The binder covers a mostly helical surface of the lysozyme inhibitor LprI-like N-terminal domain-containing protein from Alkalimonas, where charged side chains lie among tyrosines and small nonpolar residues. All structures here, and all gains and losses in binding, are computational estimates rather than measurements.

Target sequence: MIFSLTLLAVSLHTAAIEELCPWPESGSQQQRYHQQLSCYDRELVKARRSLAQWEQHHTFVLQQHSQRTGRPAAFNSFKSAQETFAQLKEQHCRWQYQLQLPDVQQGAAYYKRCQLQLIKQRTEQLESLAAR

Starting minibinder, 94 residues: MKIKRIYAYVKKEEDYTVYVFHVEFEDGTKTTLEVLAANDDDDDDDDEEDNVLIFITDEAGVDEELYLELKEKAFELRLELKKNNEFDKEEEFN

Predicted structure:
């Protein structure tokens, strides 16, 4: 009785994002889109704040390290990595929006869901590195 | 936080138009919003906020109330810029 836990984990991860902002059960189609997109926007504000907090943590630690050692390379590389992540995130989610055109509402949903997924994953990475 | 000024820049791409808003607040902080609208000249649908993509590009979190205020302002200015139909120019709003 050994089942693949990787399949269950992938399904749970996808369902968790979709469960944060489910398709509303009532209202006109336009009202339902508005509610779902508004939910994504609220979750994005939270996710961006959390990411920013972990970025500030690493920025502080790496600035202290740079001041103590006189070697700024790790600090500079972290700044560059986060700038590159931001660019990748934007480009990766934007083509998913473009693929849905002219369906702008579905495109916006794909874009915002993509943003939310990438921001949460990056936040987990930074949080894990802080435990070291 | 109170908005001091907004600089807007409009770039037309093949399939959509990008409206970039550089927002400066009175305390000197800055943020950038973008609005993407499909290139569909007679589309009254994009006169609704939910029919365009609006997002913030800065990495620092903006609280929900400020985000909603910025989103509404960017959409309003985008409608004005759409009527002007001018591209690759920076415009200032107070």
């Amino acid at each position: 009785m050994i089942f693949s836990l990787t399949l269950l984990a992938v399904s749970l991860h996808t369902a968790a994002i979709e469960e944060l902002c489910p398709w509303p059960e009532s209202g006109s189609q336009q009202q339902r889109y508005h509610q779902q997109l508004s939910c994504y926007d609220r979750e994005l504000v939270k996710a961006r704040r959390s990411l920013a907090q972990w970025e500030q943590h690493h920025t502080f630690v790496l600035q202290q390290h740079s001041q103590r050692t006189g070697r700024p390379a790790a600090f500079n590389s972290f700044k560059s990595a986060q700038e590159t992540f931001a660019q990748l995130k934007e480009q990766h989610c934007r083509w998913q929006y473009q693929l849905q055109l002219p369906d702008v509402q579905q495109g916006a949903a794909y874009y915002k869901r993509c943003q939310l997924q990438l921001i949460k994953q990056r936040t987990e990475q930074l949080e894990s590195l802080a435990a070291r | 936080m109170k908005i001091k000024r907004i600089y807007a820049y409009v770039k037309k791409e093949e399939d959509y138009t990008v409206y970039v808003f550089h927002v400066e607040f009175e305390d000197g902080t800055k943020t950038t919003l973008e609005v993407l609208a499909a290139n569909d000249d007679d589309d009254d649908d994009d006169d609704e906020e939910d029919n365009v993509l609006i997002f913030i590009t800065d990495e620092a979190g903006v609280d929900e109330e400020l985000y909603l205020e910025l989103k509404e302002k960017a959409f309003e200015l985008r409608l004005e810029l759409k009527k002007n139909n001018e591209f690759d120019k920076e415009e200032e709003f107070n």

At the start, the binder's strands lie against the target's R94, Y97, Q98, A108, Y111 and K112. A binder loop reaches target H34 and Q105, and the binder's second helix meets target D41, R42 and V45. Each variant is made from, and compared with, the baseline, meaning the best design so far.

The binder is changed by F55->D, and the predicted result is impaired binding. F55, on the fourth strand, rests against target Y111, whereas the aspartate variant has no reliable docking position. In this background, the aromatic contact may be hard to spare.

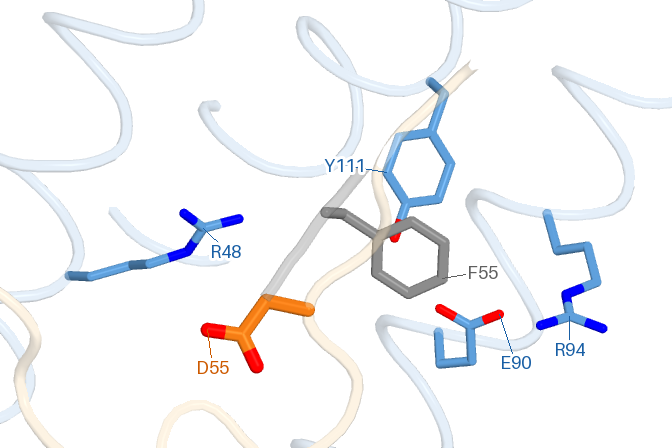
F55->D near target R48, E90, R94 and Y111, with the old side chain gray, the new one orange and target residues blue. Only one of the repeated predictions is pictured each time, with dashes for its possible hydrogen bonds; only those that persist from model to model count as bonds in the text.

If you make D50->Y, predicted binding goes down sharply. The loop residue D50 lies against target H34 and hydrogen-bonds to it. With tyrosine the model cannot place the binder confidently, perhaps because a bulky ring cannot reproduce that short polar contact.

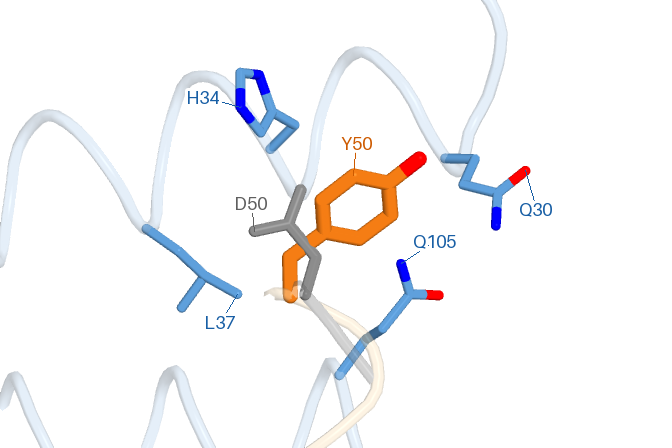
D50->Y beside target Q30, H34, L37 and Q105.

The L68->F variant, modelled with the target, is seemingly a stronger binder. L68, on the second helix, has no lasting contact, but phenylalanine reaches target D41 and R42. Charged side chains have carbon stems that a ring can lie against, which probably explains the gain. F68 joins the baseline.

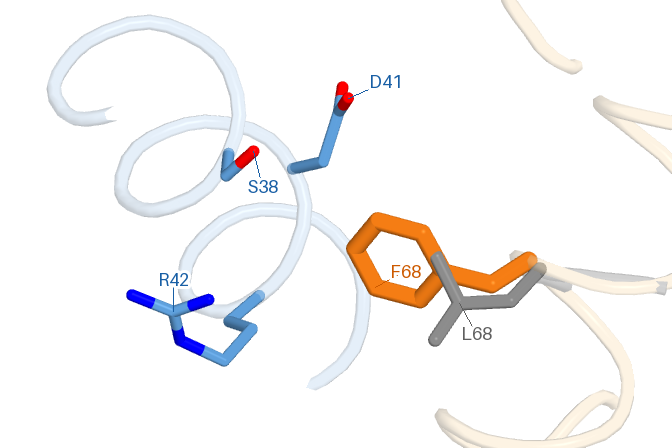
L68->F with target S38, D41 and R42.

With D50->G applied, binding is expected to be reduced. Glycine has no side chain to offer target H34. The binder shifts, with L53 leaving target Y97 and A108 and F55 leaving target Y111, which suggests that D50 helps position the neighbouring strand.

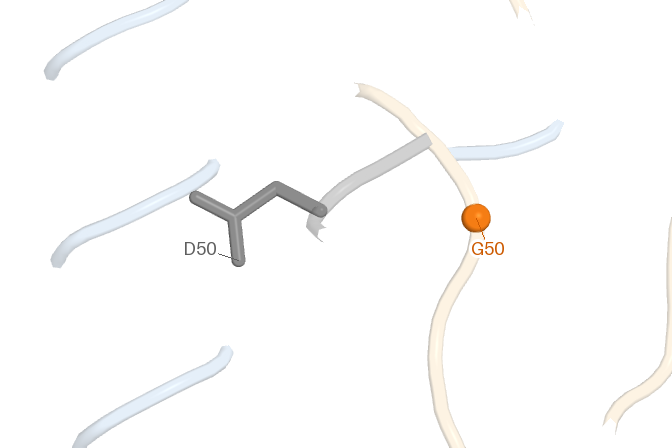
D50->G, with the old binder laid onto the new pose.

V52->M + I54->Q + F55->H seems to hurt predicted binding badly. In the baseline, V52 has no steady partner, the I54 backbone hydrogen-bonds to target K112, and F55 touches target Y111. The variant has no dependable pose, and the damage cannot be assigned to any one mutation.

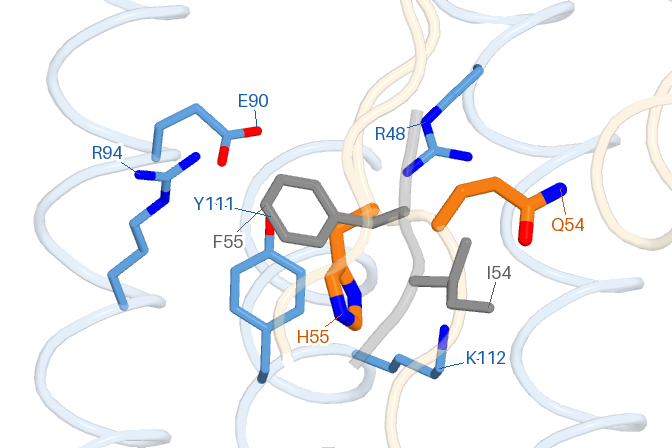
F55->H and I54->Q among target R48, E90, R94, Y111 and K112.

Changing the binder by A38->Q impairs modelled binding. On the third strand, A38 only grazes target Y97, L101 and V104. Glutamine leans on V104 and hydrogen-bonds to the target backbone at P102 and V104, but the binder moves. Its Y16 trades target Q98 for P102 and added packing on L101, while its L36 leaves target R94 for L101. The new bonds apparently do not repay the displacement.

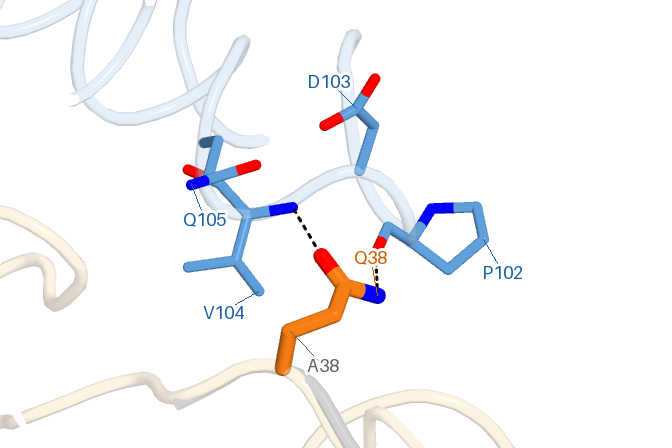
A38->Q by target P102, D103, V104 and Q105, with the old binder laid onto the new pose.

Make E64->G, and predicted binding falls steeply. E64 sits against target R42, and with glycine no convincing complex emerges. Glycine removes that packing and may also loosen the second helix.

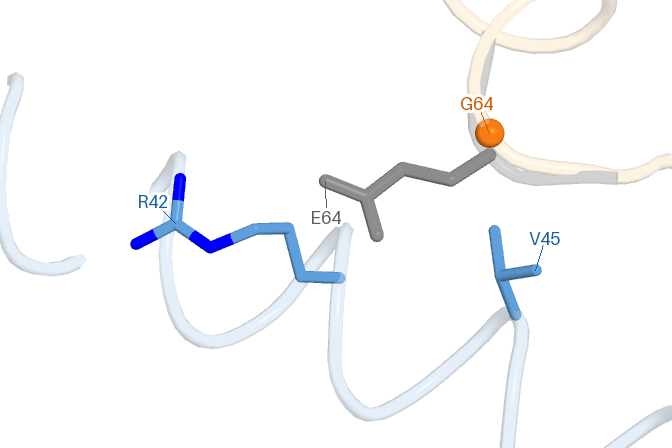
E64->G near target R42 and V45, with the variant laid onto the earlier design's pose.

In the modelled complex, the E34->T variant appears to bind more strongly. The binder's E34, on the third strand, forms a salt bridge with target R94, while threonine has no steady partner. Elsewhere, binder Y16 gains a hydrogen bond to R94, D50 settles against target Y33, and L53 meets target K112. Threonine suits a strand, and its shorter side chain may allow a closer overall fit. T34 is carried forward.

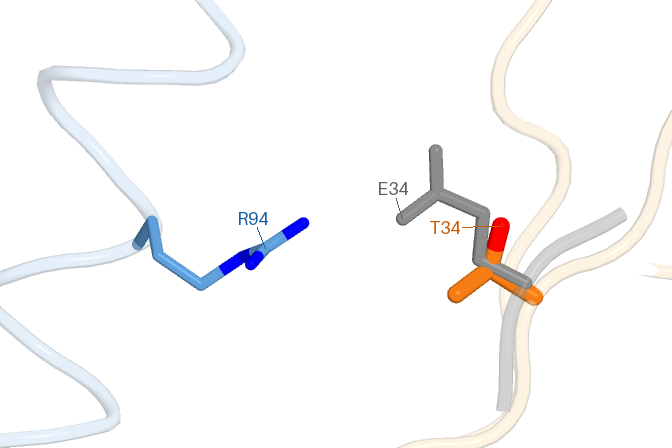
E34->T next to target R94.

With F68->S applied, predicted binding is greatly reduced. Serine loses the ring's contact with target D41 and R42, and binder D50 slips off target Y33. A new backbone hydrogen bond from binder I56 to target R48 does not compensate. Leucine and serine both fail to hold contact here, so the reach and breadth of phenylalanine likely matter.

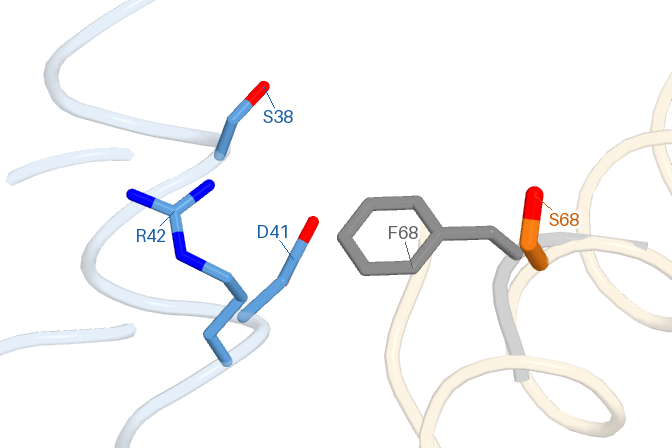
F68->S facing target S38, D41 and R42.

N51->R looks very harmful to computed binding. The loop asparagine hydrogen-bonds to target Q105, whereas arginine merely brushes V104 and Q105. The contacts that arrived with T34 disappear too. A compact amide seems to fit this spot better than a long, positive side chain.

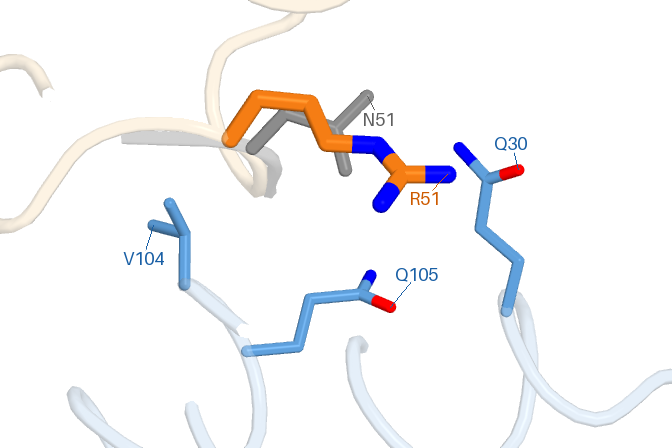
N51->R near target Q30, V104 and Q105.

The binder, now carrying F68 and T34, is again changed by F55->D, and the prediction is enhanced binding. Here F55 lies against target E90 and Y111. Aspartate keeps the Y111 contact and forms salt bridges with target R48 and K112, although it comes close to the like-charged target D41. The binder's I56 backbone also bonds to R48, and its T57 meets target E90.

The same mutation hurt the starting design. The intervening changes may seat the binder well enough for aspartate to exploit the nearby positive charges, though which change matters is unresolved. D55 enters the baseline.

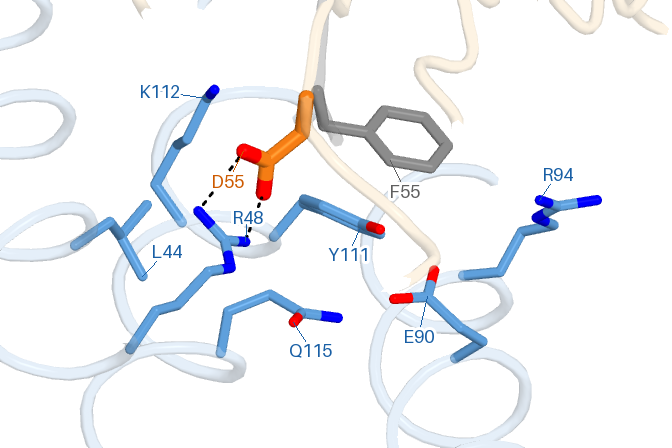
F55->D surrounded by target L44, R48, E90, R94, Y111, K112 and Q115.

If you make Y67->P, expected binding drops a long way. Y67 hydrogen-bonds to target D41 and covers both D41 and V45. Proline offers neither ring face nor hydroxyl and tends to break helices, any of which could explain why the variant finds no reliable pose.

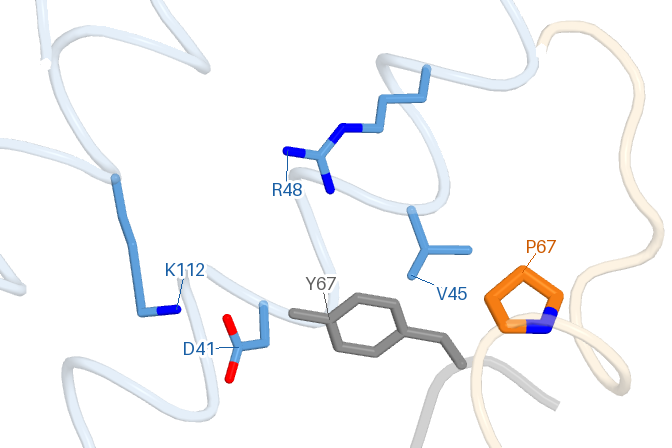
Y67->P opposite target D41, V45, R48 and K112.

Modelled on the current baseline, the D50->Y variant again looks much weaker. D50 now packs and hydrogen-bonds with both target Y33 and H34, using backbone for the Y33 bond. Tyrosine instead bonds to target Q30 and lies against Q30 and Q105, while binder D55 loses its bridge to target K112. These new partners seem a poor substitute for H34.

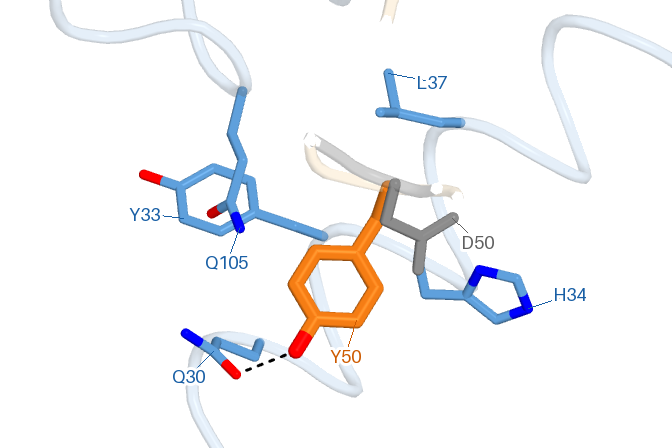
D50->Y with target Q30, Y33, H34, L37 and Q105.

With Y16->N + D50->S + N51->A applied, binding is predicted to be much reduced. Y16, on the second strand, spans target R94, Y97 and Q98, while asparagine scarcely reaches R94 and Q98. S50 gives up target Y33 and H34, and A51 loses the bond to target Q105. The binder shifts and gains some other contacts, but its L53 leaves target Y97, A108 and Y111. The share of each mutation is unknown.

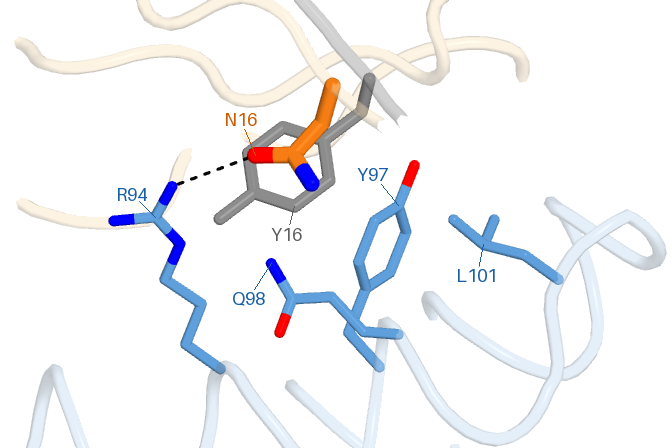
Y16->N by target R94, Y97, Q98 and L101.

I56->L seems to hurt modelled binding considerably. Both residues make the same backbone hydrogen bond to target R48, so the local contact does not explain the loss. Nearby, binder D55 loses its bridge to target K112 and approaches the negative target E90, and binder T57 leaves E90. A subtle change in how the fourth strand sits is possible.

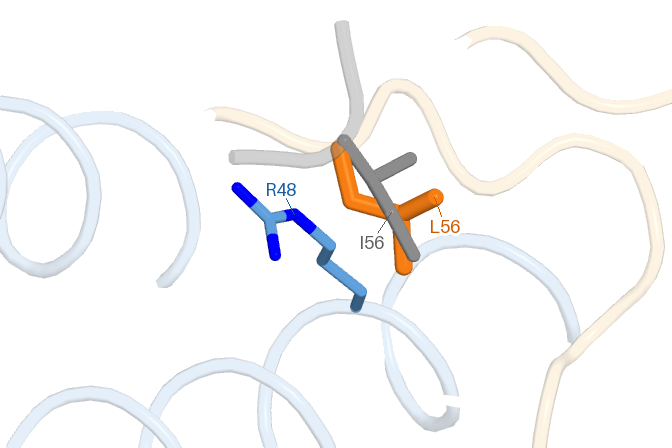
I56->L beside target R48.

The binder is changed by A37->V, and a large impairment is predicted. Either residue, on the third strand, makes only glancing contact with target Y97, and binder Y16 loses its packing on target R94. The contacts do little to explain so large an effect.

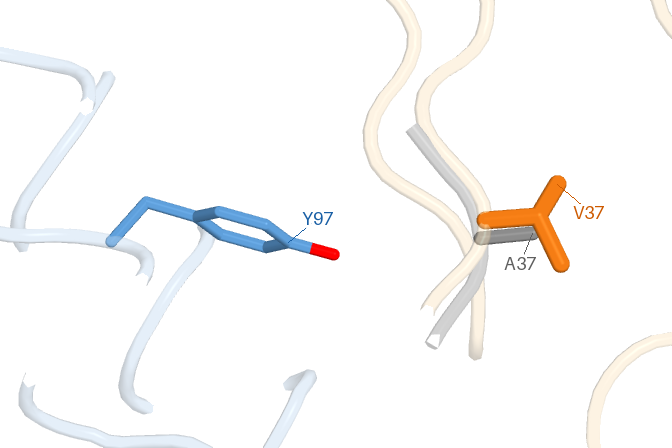
A37->V next to target Y97.

Make E59->K + D63->A + E64->G, and computed binding goes far down. In the baseline, the loop residue E59 forms a salt bridge with target R48, D63 skims target V45 and R49, and E64 rests on target R42. The variant cannot be placed with confidence. Lysine facing arginine is plausibly repulsive, but E64->G was very damaging by itself earlier, so the charge reversal cannot be singled out.

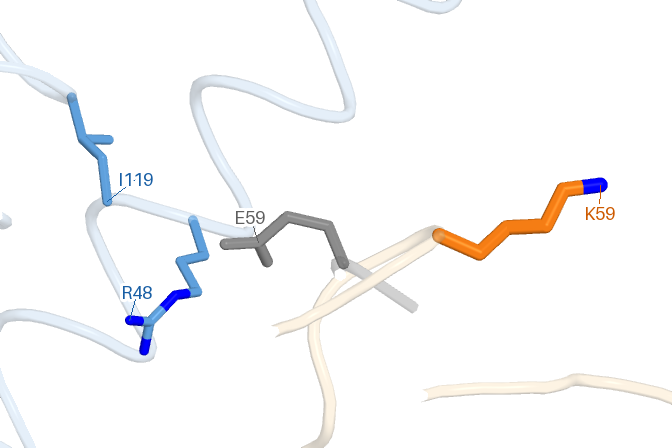
E59->K near target R48 and I119, with the variant laid onto the earlier design's pose.

The Y16->T variant is, as modelled, a weaker binder. Threonine only grazes target Y97, Q98 and L101, losing the tyrosine's broad packing and its hydrogen bond to Q98. A new bridge from binder E13 to target R94 does not make up the difference. Like asparagine, threonine is probably too short for this patch.

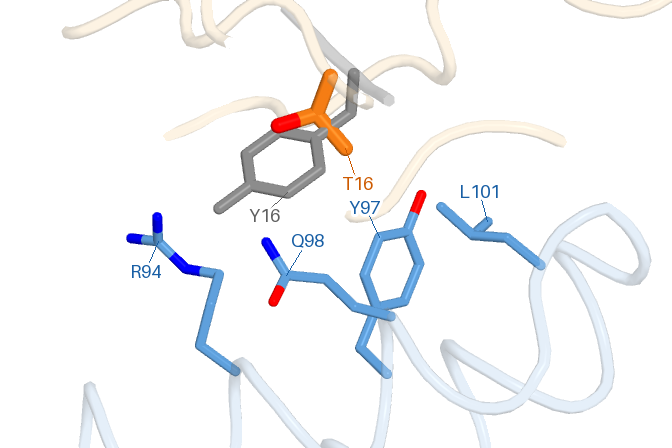
Y16->T with target R94, Y97, Q98 and L101.

With E48->D + I56->L + E59->D applied, predicted binding is enhanced. The binder's loop residue E48 has no steady partner, but D48 hydrogen-bonds to target Q30. L56 retains the backbone bond to target R48, and D59 keeps the R48 salt bridge while adding one to target K89. Binder Y16 also gains target L101, while binder T57 leaves target E90. Because I56->L alone was very harmful, the aspartates probably supply the gain or make leucine tolerable, though neither is tested separately. All three mutations are kept.

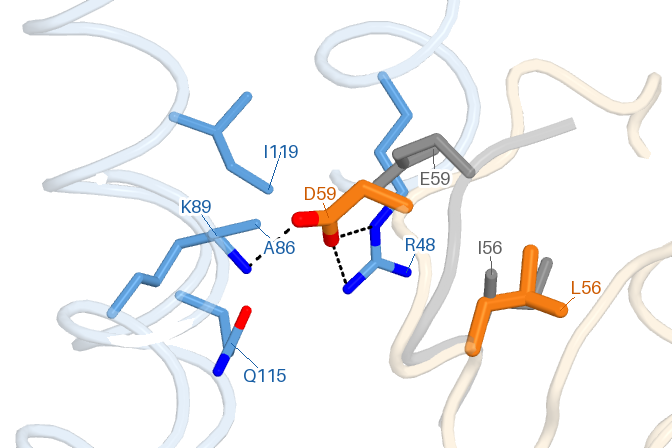
E59->D and I56->L among target R48, A86, K89, Q115 and I119.

This variant is the best overall and is predicted to bind far better than the start, with a confidently modelled interface. It carries E34->T + E48->D + F55->D + I56->L + E59->D + L68->F.

Final sequence: MKIKRIYAYVKKEEDYTVYVFHVEFEDGTKTTLTVLAANDDDDDDDDDEDNVLIDLTDDAGVDEELYFELKEKAFELRLELKKNNEFDKEEEFN

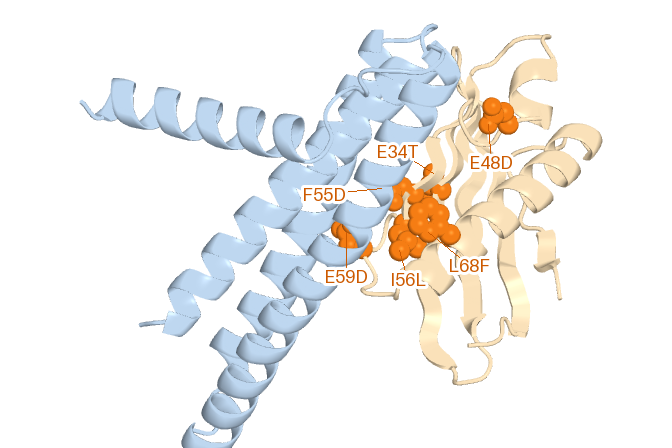
The whole final complex, with the target pale blue, the binder pale orange and side chains that differ from the start as orange spheres.

For this target, the predictions favor aromatic rings at binder positions 16, 67 and 68, with Y16 over target Y97, Q98 and L101, and Y67 and F68 across target D41, R42 and V45. Binder L36 and L53 add nonpolar packing around target Y97, although neither is mutated here. The binder's loop does best with compact polar residues, D50 at target Y33 and H34 and N51 at target Q105, possibly helped by D48 at target Q30. The target's R48, K89 and K112 suit acidic side chains at binder positions 55 and 59, with D55 favored only once F68 and T34 are present.

The predictions also favor threonine over the salt-bridging glutamate at binder position 34. They argue against enlarging binder A37 or A38, shortening Y16 or F68, replacing D50 or N51, making I56->L alone, and putting glycine at 64 or proline at 67 in the second helix. A new contact appears worthwhile only when the rest of the interface stays well seated.